The target is a DUF1484 family protein from Pseudomonas, and the binder is a small designed protein of 85 residues.

Target sequence: MTALSTPKNIHTQLSTYATAANSVPHEALGPILHQLAALDTDLQTLDNAIQTTADVNGALTLVIQMMEAAYDRKLDADCLRCLLEPLREKLGKAVDEMRWVL

Starting binder sequence, the first template: QSYRELFREGLERVAKSAKENGGKMSPSEAAAAIATGVQFVKHAEDDVDEEEVEEIIDEGAEILSKALPGISKEEIKAAVRENLQ

Co-folded model of the target and the binder:
């Protein structure tokens, strides 16, 4: 069950009770609460991944602006690689987390 | 021209772009840019000590705080230190 499907499942379960009956059986509450707790955890993971992506974007923007400021000056390709490799790794992790949750 | 100067010039360009686009940059994003600049200078230049790192952080935070309404220099510096630990 994923962050995209969990809200639909909860909505369906609750809508069944709201349209057909006035009460929710005691046995139904536990599974719904478990799904909500799992969803909250997944949403925290998504929030962290979005923040990481925003941070990588800020860092990459600086790298690009330094390259533009350098114009025709020589830049050490190994130095640029050392900056870009950790950023790529952070972005890849954030993408993997989003895929896993969604 | 030194790599520290290149960082300063690049960050001033970031600040100008952010200001022209309504100042949309969180303290965390600003900190990530400055922390990247610190790592750039440390990898590109030998003998960068803790005093020079603090100078780079202070300069970067000054540049970005002037371009970003609602974010103080001290907020940015705190976020940079957290990013770098």
């Amino acid at each position: 069950m994923t962050a995209l499907s969990t809200p639909k499942n909860i909505h369906t379960q609750l809508s069944t009770y709201a349209t057909a009956a006035n009460s929710v059986p005691h046995e139904a509450l536990g599974p719904i609460l478990h799904q909500l707790a799992a969803l909250d955890t997944d949403l925290q993971t998504l929030d962290n991944a979005i923040q990481t992506t925003a941070d990588v974007n800020g860092a990459l923007t600086l790298v690009i602006q330094m390259m533009e400021a350098a114009y025709d000056r020589k830049l050490d390709a190994d130095c640029l690689r050392c900056l870009l490799e950790p950023l790529r790794e952070k972005l890849g992790k954030a993408v993997d987390e989003m895929r896993w949750v969604l | 021209q030194s790599y520290r100067e290149l960082f300063r010039e690049g960050l001033e360009r970031v600040a100008k772009s952010a200001k022209e686009n309504g100042g949309k940059m969180s303290p965390s994003e600003a900190a990530a840019a400055i922390a990247t600049g610190v790592q750039f200078v440390k990898h590109a230049e030998d003998d960068v000590d803790e005093e020079e790192v603090e100078e780079i952080i202070d300069e970067g935070a000054e540049i970005l705080s002037k371009a970003l309404p609602g974010i103080s220099k001290e907020e940015i510096k705190a976020a940079v230190r957290e990013n770098l630990q």

All structures and binding effects described here were computed, not measured; they are plausible, but they remain predictions.

The first candidate carried Tyr3Leu and Ser28Val. Its predicted affinity was heavily compromised, so the template stayed as it was. In the template, binder Tyr3, on helix 1, only grazed target Lys74, Leu75 and Asp76, while binder Ser28, on helix 2, hydrogen-bonded to target Gln51 and Asp55. In the candidate, neither new side chain could be placed with confidence. A likely factor is that valine has no polar side-chain group with which to replace serine's hydrogen bonds, though the pairing leaves the share of each mutation open.

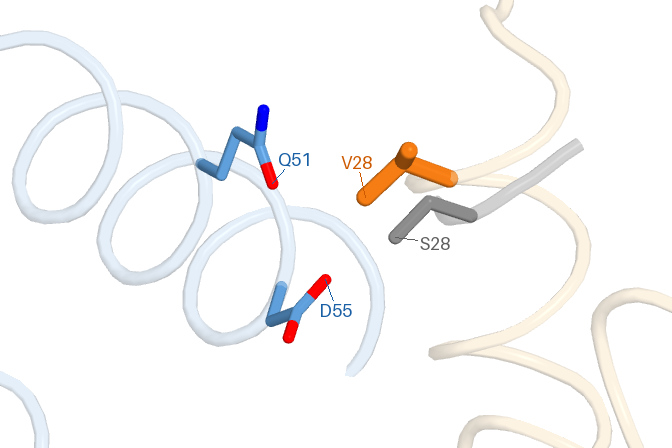
Binder mutation Ser28Val beside target residues Gln51 and Asp55, with the old side chain in gray, the new one in orange and the target in blue. The close-ups each come from a single predicted structure, whose polar contacts are dashed; the text follows the consensus of the predictions, so the two can differ.

The second candidate combined Gly10Ala with Ser28Thr. Its association with the target was predicted to be disfavored relative to the template, which was kept. Gly10, on helix 1, had sat close to target Leu62, Gln65, Met66 and Ala69; alanine made firmer contact with Gln65 and Met66. Thr28 kept a hydrogen bond to Gln51 but only packed against Asp55 and Ala54. Elsewhere, binder Leu6 and Phe7 both lost their contact with Met66, and Gln1 lost its hydrogen bond to target Arg73. Perhaps the extra bulk shifted helix 1 slightly, but the two mutations cannot be separated.

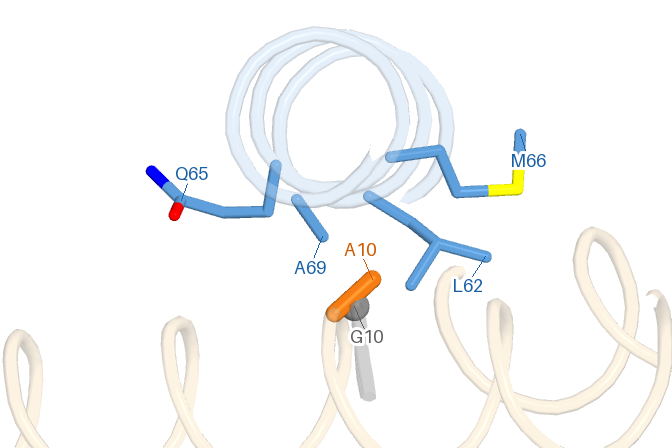
Binder mutation Gly10Ala beside target residues Leu62, Gln65, Met66 and Ala69.

Next came Phe7Leu with Ala32Leu. Against the template, this candidate was predicted to be stronger, and it became the new template. On helix 2, Ala32 had touched only target Asp55. Leu32 reached Asp55, Val56, Ala59, Leu87 and the Lys90 side chain. On helix 1, Leu7 kept Leu62 but gave up Met66. There were other costs: binder Glu9 lost its salt bridge with Arg73, and Thr36 lost its packing on Ala59 and Leu62. The larger greasy surface at position 32 is a reasonable explanation for the gain, though Phe7Leu came along with it.

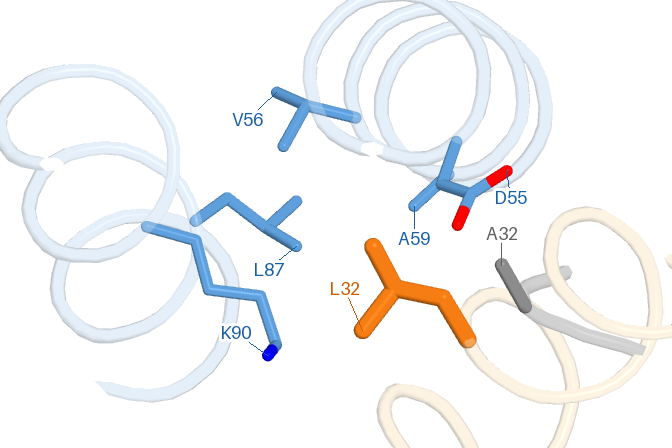
Binder mutation Ala32Leu beside target residues Asp55, Val56, Ala59, Leu87 and Lys90.

The fourth candidate added Tyr3Gly and Leu6Val, both on helix 1. Affinity was predicted to increase relative to the template, so these two mutations were carried forward as well. Tyr3 had by now been packing on target Arg73 and Leu75, and glycine left only a faint contact with Arg73. Val6 still packed on Met66 and Ala70 but no longer on Ala69. In return, the side chain of binder Gln1 hydrogen-bonded to the backbone of Ala69, Leu7 regained Met66, and the backbone of Ala44 hydrogen-bonded to Arg73. Trimming bulk here may have let the neighboring residues settle closer, but which mutation mattered is unresolved.

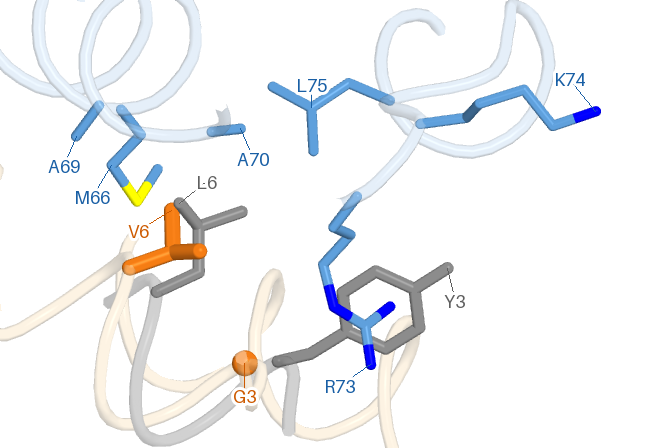
Binder mutations Tyr3Gly and Leu6Val beside target residues Met66, Ala69, Ala70, Arg73, Lys74 and Leu75.

Val6Ala and Glu9Leu were then tried together on helix 1. Carrying them, the binder was probably weaker than the template, according to the prediction, and the template did not change. Ala6 was left with only slight contact with target Met66, Ala69 and Ala70, where valine had packed on Met66 and Ala70. Leu9 packed on Ala69, just as Glu9 had. Gln1 also lost its hydrogen bond to the Ala69 backbone. The smaller side chain at position 6 probably gave up useful nonpolar contact, although Glu9Leu may have contributed too.

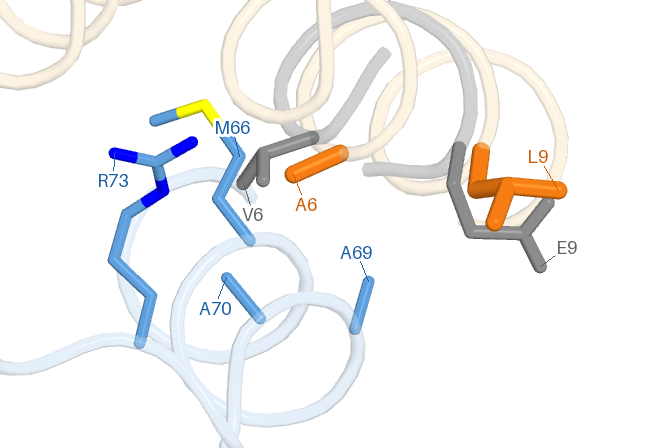
Binder mutations Val6Ala and Glu9Leu beside target residues Met66, Ala69, Ala70 and Arg73.

Another candidate paired Gly10Glu with Ser28Lys. Its predicted affinity was severely compromised, and the template was retained. Glu10 actually gained contacts: it hydrogen-bonded to target Gln65 and packed on Gln65, Met66 and Ala69. But Val6 lost its packing on Met66 and Ala70, and Gln1 again lost the Ala69 backbone. At position 28, where serine's remaining hydrogen bond went to Asp55, lysine only skimmed that residue and formed no salt bridge despite its opposite charge. A large side chain at position 10 may have pushed its helix 1 neighbors away from the target.

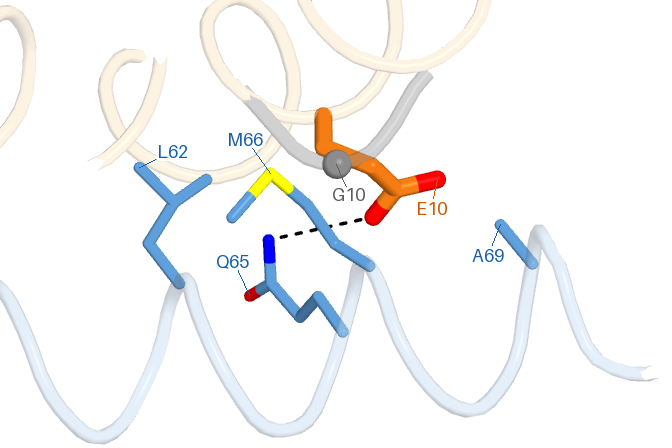
Binder mutation Gly10Glu beside target residues Leu62, Gln65, Met66 and Ala69.

Arg13Lys and Phe40Tyr followed. The association with the target was predicted to be on par with the template, so neither mutation was adopted. On helix 1, Arg13 had packed on target Gln65, Glu68 and Ala69 and formed a salt bridge with Glu68; Lys13 kept only Gln65. On helix 2, Tyr40 held all of Phe40's contacts: Met66, Leu75, Cys79 and Leu83. Tyrosine is close to phenylalanine in shape and also aromatic, which probably explains why it was accommodated there.

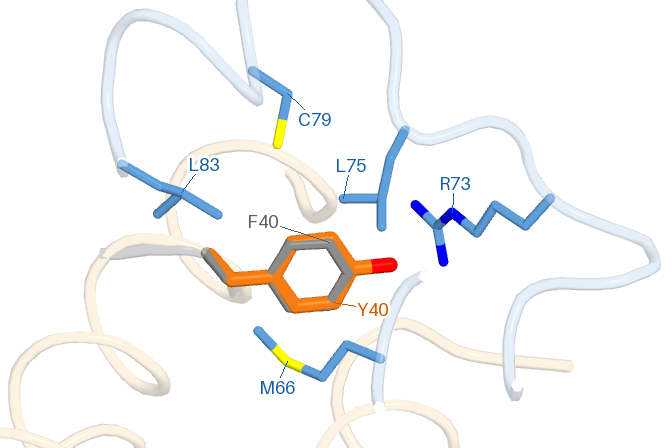
Binder mutation Phe40Tyr beside target residues Met66, Arg73, Leu75, Cys79 and Leu83.

Arg13Lys appeared again, this time with His43Phe. Against the template, the candidate was predicted to be weaker, and the template stayed. Lys13 lost the same contacts as before, including the salt bridge with Glu68. His43, on helix 2, had packed on target Cys79 and Cys82; Phe43 packed on Asp78 and Cys79 instead. Since Arg13Lys had just been part of a candidate that held level, suspicion falls on phenylalanine, whose nonpolar ring has little to offer the charged Asp78. That remains an inference across two different pairs.

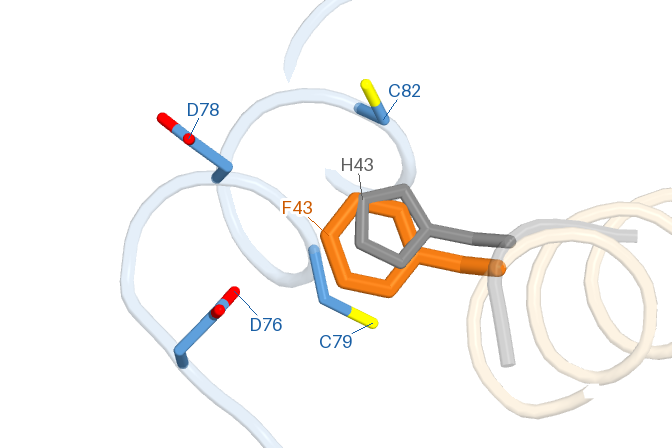
Binder mutation His43Phe beside target residues Asp76, Asp78, Cys79 and Cys82.

On helix 2, Leu32Phe was combined with Thr36Phe. Predicted affinity decreased sharply relative to the template, which was kept. Phe32 held on to target Asp55, Ala59, Leu87 and Lys90, losing only Val56. Phe36 packed on Ala59, Val63, Leu83 and Leu87, which threonine had hardly contacted. Meanwhile, binder Ser26 lost its hydrogen bond to Gln51, and Glu29 lost its packing on Asp55 and Gly58. So more nonpolar contact did not mean a better prediction. Two bulky rings side by side may have been too much for this surface, but the contacts alone do not account for so large a drop.

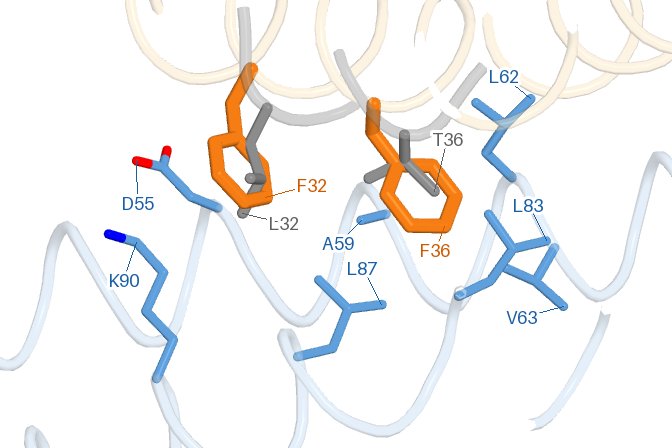
Binder mutations Leu32Phe and Thr36Phe beside target residues Asp55, Ala59, Leu62, Val63, Leu83, Leu87 and Lys90.

The next candidate had Gln1Leu in the loop before helix 1 and Ala44Asp on helix 2. Carrying them, the binder was probably no different from the template in predicted strength, and the template stood. The side chain of Gln1 had hydrogen-bonded to the backbone of target Ala69, Tyr71 and Asp72; Leu1 kept only a hydrogen bond from its own backbone to Arg73. Asp44 replaced a backbone hydrogen bond to Arg73 with a salt bridge to it. That pairing of opposite charges may have offset the losses at position 1.

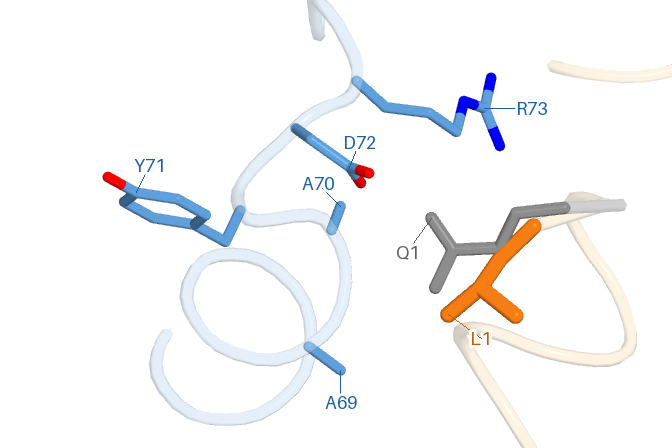
Binder mutation Gln1Leu beside target residues Ala69, Ala70, Tyr71, Asp72 and Arg73.

Gln1Arg was then tested together with Leu32Ile. Predicted affinity was badly compromised, and the template was unchanged. Arg1 lost the hydrogen bonds to the target's backbone, as leucine had, and kept a backbone hydrogen bond to Arg73. Ile32 packed only on target Asp55, losing Val56, Ala59, Leu87 and Lys90. That collapse of nonpolar contact is the likelier cause, but Arg1 also brought a positive charge close to Arg73, so the blame stays shared.

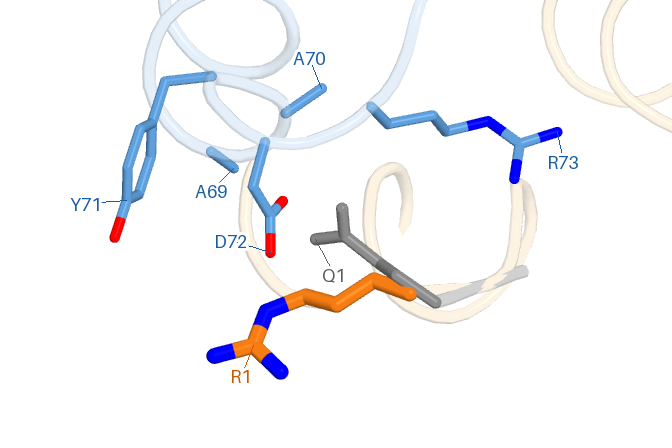
Binder mutation Gln1Arg beside target residues Ala69, Ala70, Tyr71, Asp72 and Arg73.

Glu9Leu returned, now with Ser28Ala. The association was predicted to be disfavored relative to the template, which remained in place. Leu9 again packed on target Ala69 as glutamate had, while Arg13 lost its salt bridge with Glu68. Ala28 merely brushed Asp55, where serine had hydrogen-bonded. Losing that polar contact is a plausible reason for the decline, although Glu9Leu has now featured in two weaker candidates and cannot be cleared.

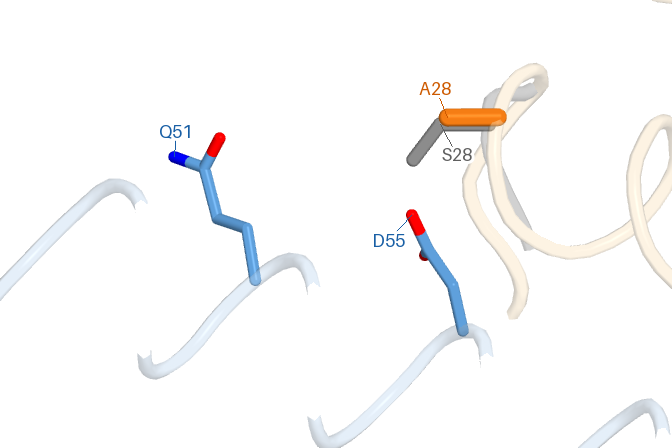
Binder mutation Ser28Ala beside target residues Gln51 and Asp55.

Ser26His, in the loop before helix 2, was joined by Glu29Gln on that helix. Against the template, the prediction was equivalent, so neither mutation was taken up. His26 packed on target Gln51 in place of serine's hydrogen bond. Gln29 kept its backbone hydrogen bond to Asp55 and its packing on Asp55 and Gly58, but lost Ala54. It also removed a negative charge that had sat near the negative Asp55, a relief that may have balanced the small losses.

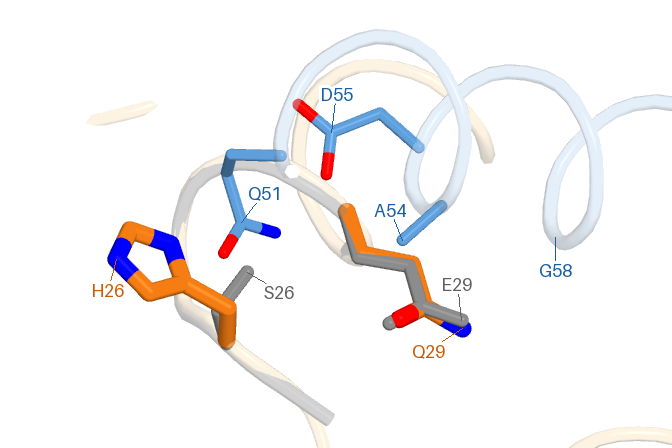
Binder mutations Ser26His and Glu29Gln beside target residues Gln51, Ala54, Asp55 and Gly58.

Arg13Thr and His43Gln made up the next pair. Affinity was predicted to decrease relative to the template, which was kept. Thr13 still packed on target Gln65 but lost Glu68, Ala69 and the salt bridge. Gln43 packed on Cys79 and Cys82, exactly as histidine had. Gln1 lost its hydrogen bond to the Ala69 backbone, and Phe40 lost Cys79. The short, uncharged threonine is the more visible loss, though His43Gln may have played a part.

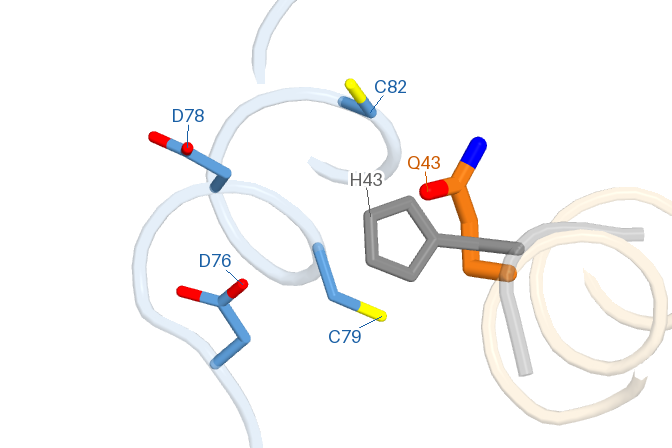
Binder mutation His43Gln beside target residues Asp76, Asp78, Cys79 and Cys82.

Two helix 1 residues changed next, with Leu7Phe and Leu11Ile. The binder was probably no stronger or weaker than the template, by prediction, and the template held. Phe7 packed on target Leu62 and Met66, as Leu7 had, and Ile11 kept Leu62. All four side chains are nonpolar and of fair size, which fits the level result.

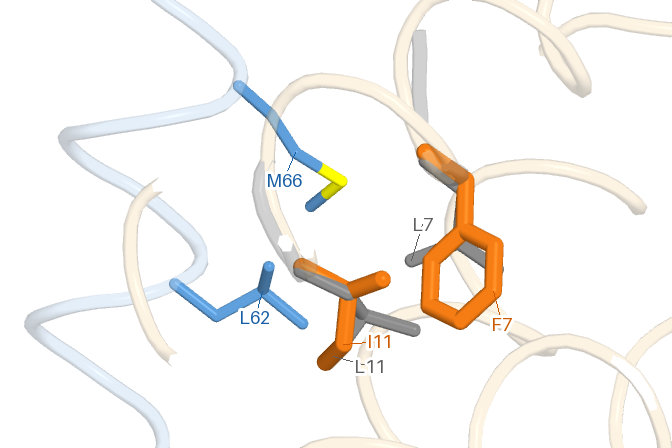
Binder mutations Leu7Phe and Leu11Ile beside target residues Leu62 and Met66.

The last candidate carried Glu29Pro and Phe40Leu, both on helix 2. Its predicted affinity was drastically lower than the template's, and it was not adopted. Glu29 had packed on target Ala54, Asp55 and Gly58, with a backbone hydrogen bond to Asp55; Phe40 had packed on Met66, Leu75, Cys79 and Leu83. Neither replacement could be placed reliably. Proline commonly disrupts helices, so it is the leading suspect, but losing the aromatic ring at position 40 may also have hurt.

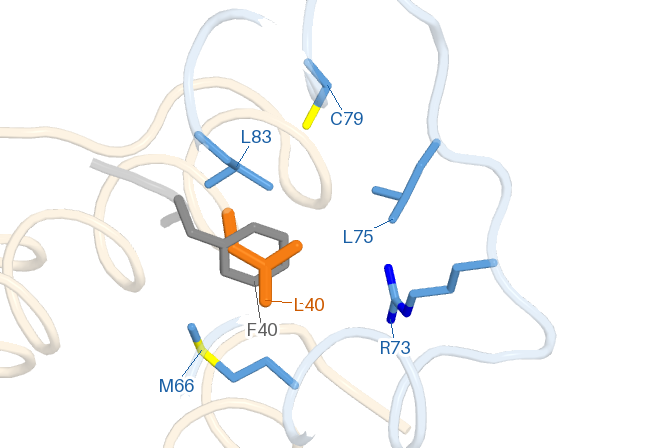
Binder mutation Phe40Leu beside target residues Met66, Leu75, Cys79 and Leu83, with Arg73 nearby.

The best design overall was therefore the fourth candidate, which carries Tyr3Gly, Leu6Val, Phe7Leu and Ala32Leu. It was predicted to bind far more strongly than the starting design.

Final binder sequence: QSGREVLREGLERVAKSAKENGGKMSPSEAALAIATGVQFVKHAEDDVDEEEVEEIIDEGAEILSKALPGISKEEIKAAVRENLQ

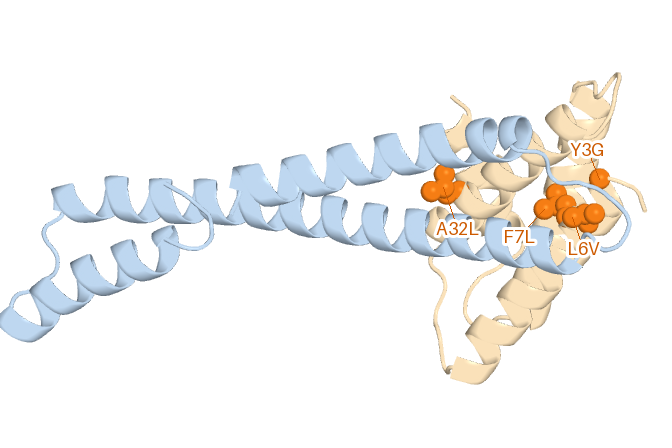
The whole final complex, with the target in pale blue, the binder in pale orange and the side chains that differ from the start shown as orange spheres.

What does this target want from a binder? The predictions favor a nonpolar face on helix 1. Position 6 suits a mid-sized side chain such as valine, with alanine probably too small. Positions 7 and 11 need nonpolar bulk against Leu62 and Met66, but are relaxed about its exact shape. Position 10 seems best left as glycine, since both larger residues tried there came in weaker candidates.

On helix 2, leucine at position 32 looks central, reaching from Asp55 to Leu87 and Lys90; isoleucine and phenylalanine both appeared in much weaker candidates. Position 40 favors an aromatic residue, either phenylalanine or tyrosine. Position 28 favors serine near Asp55: valine, threonine, lysine and alanine all coincided with losses, each alongside another mutation.

At the edges, the picture is looser. Arginine at position 13 can pair with Glu68, yet lysine was tolerated once. Histidine at position 43 is a safe choice, with phenylalanine doubtful. Position 1 can hydrogen-bond to the target's backbone through glutamine, and an acidic residue at position 44 may be a useful partner for Arg73. Glutamate at position 9 is better kept, on limited evidence.

The predictions advise against proline at position 29, extra bulk at positions 10 and 36, and the loss of polar contact near Asp55. Because every candidate changed two residues at once, these are leads to test one at a time, not settled rules.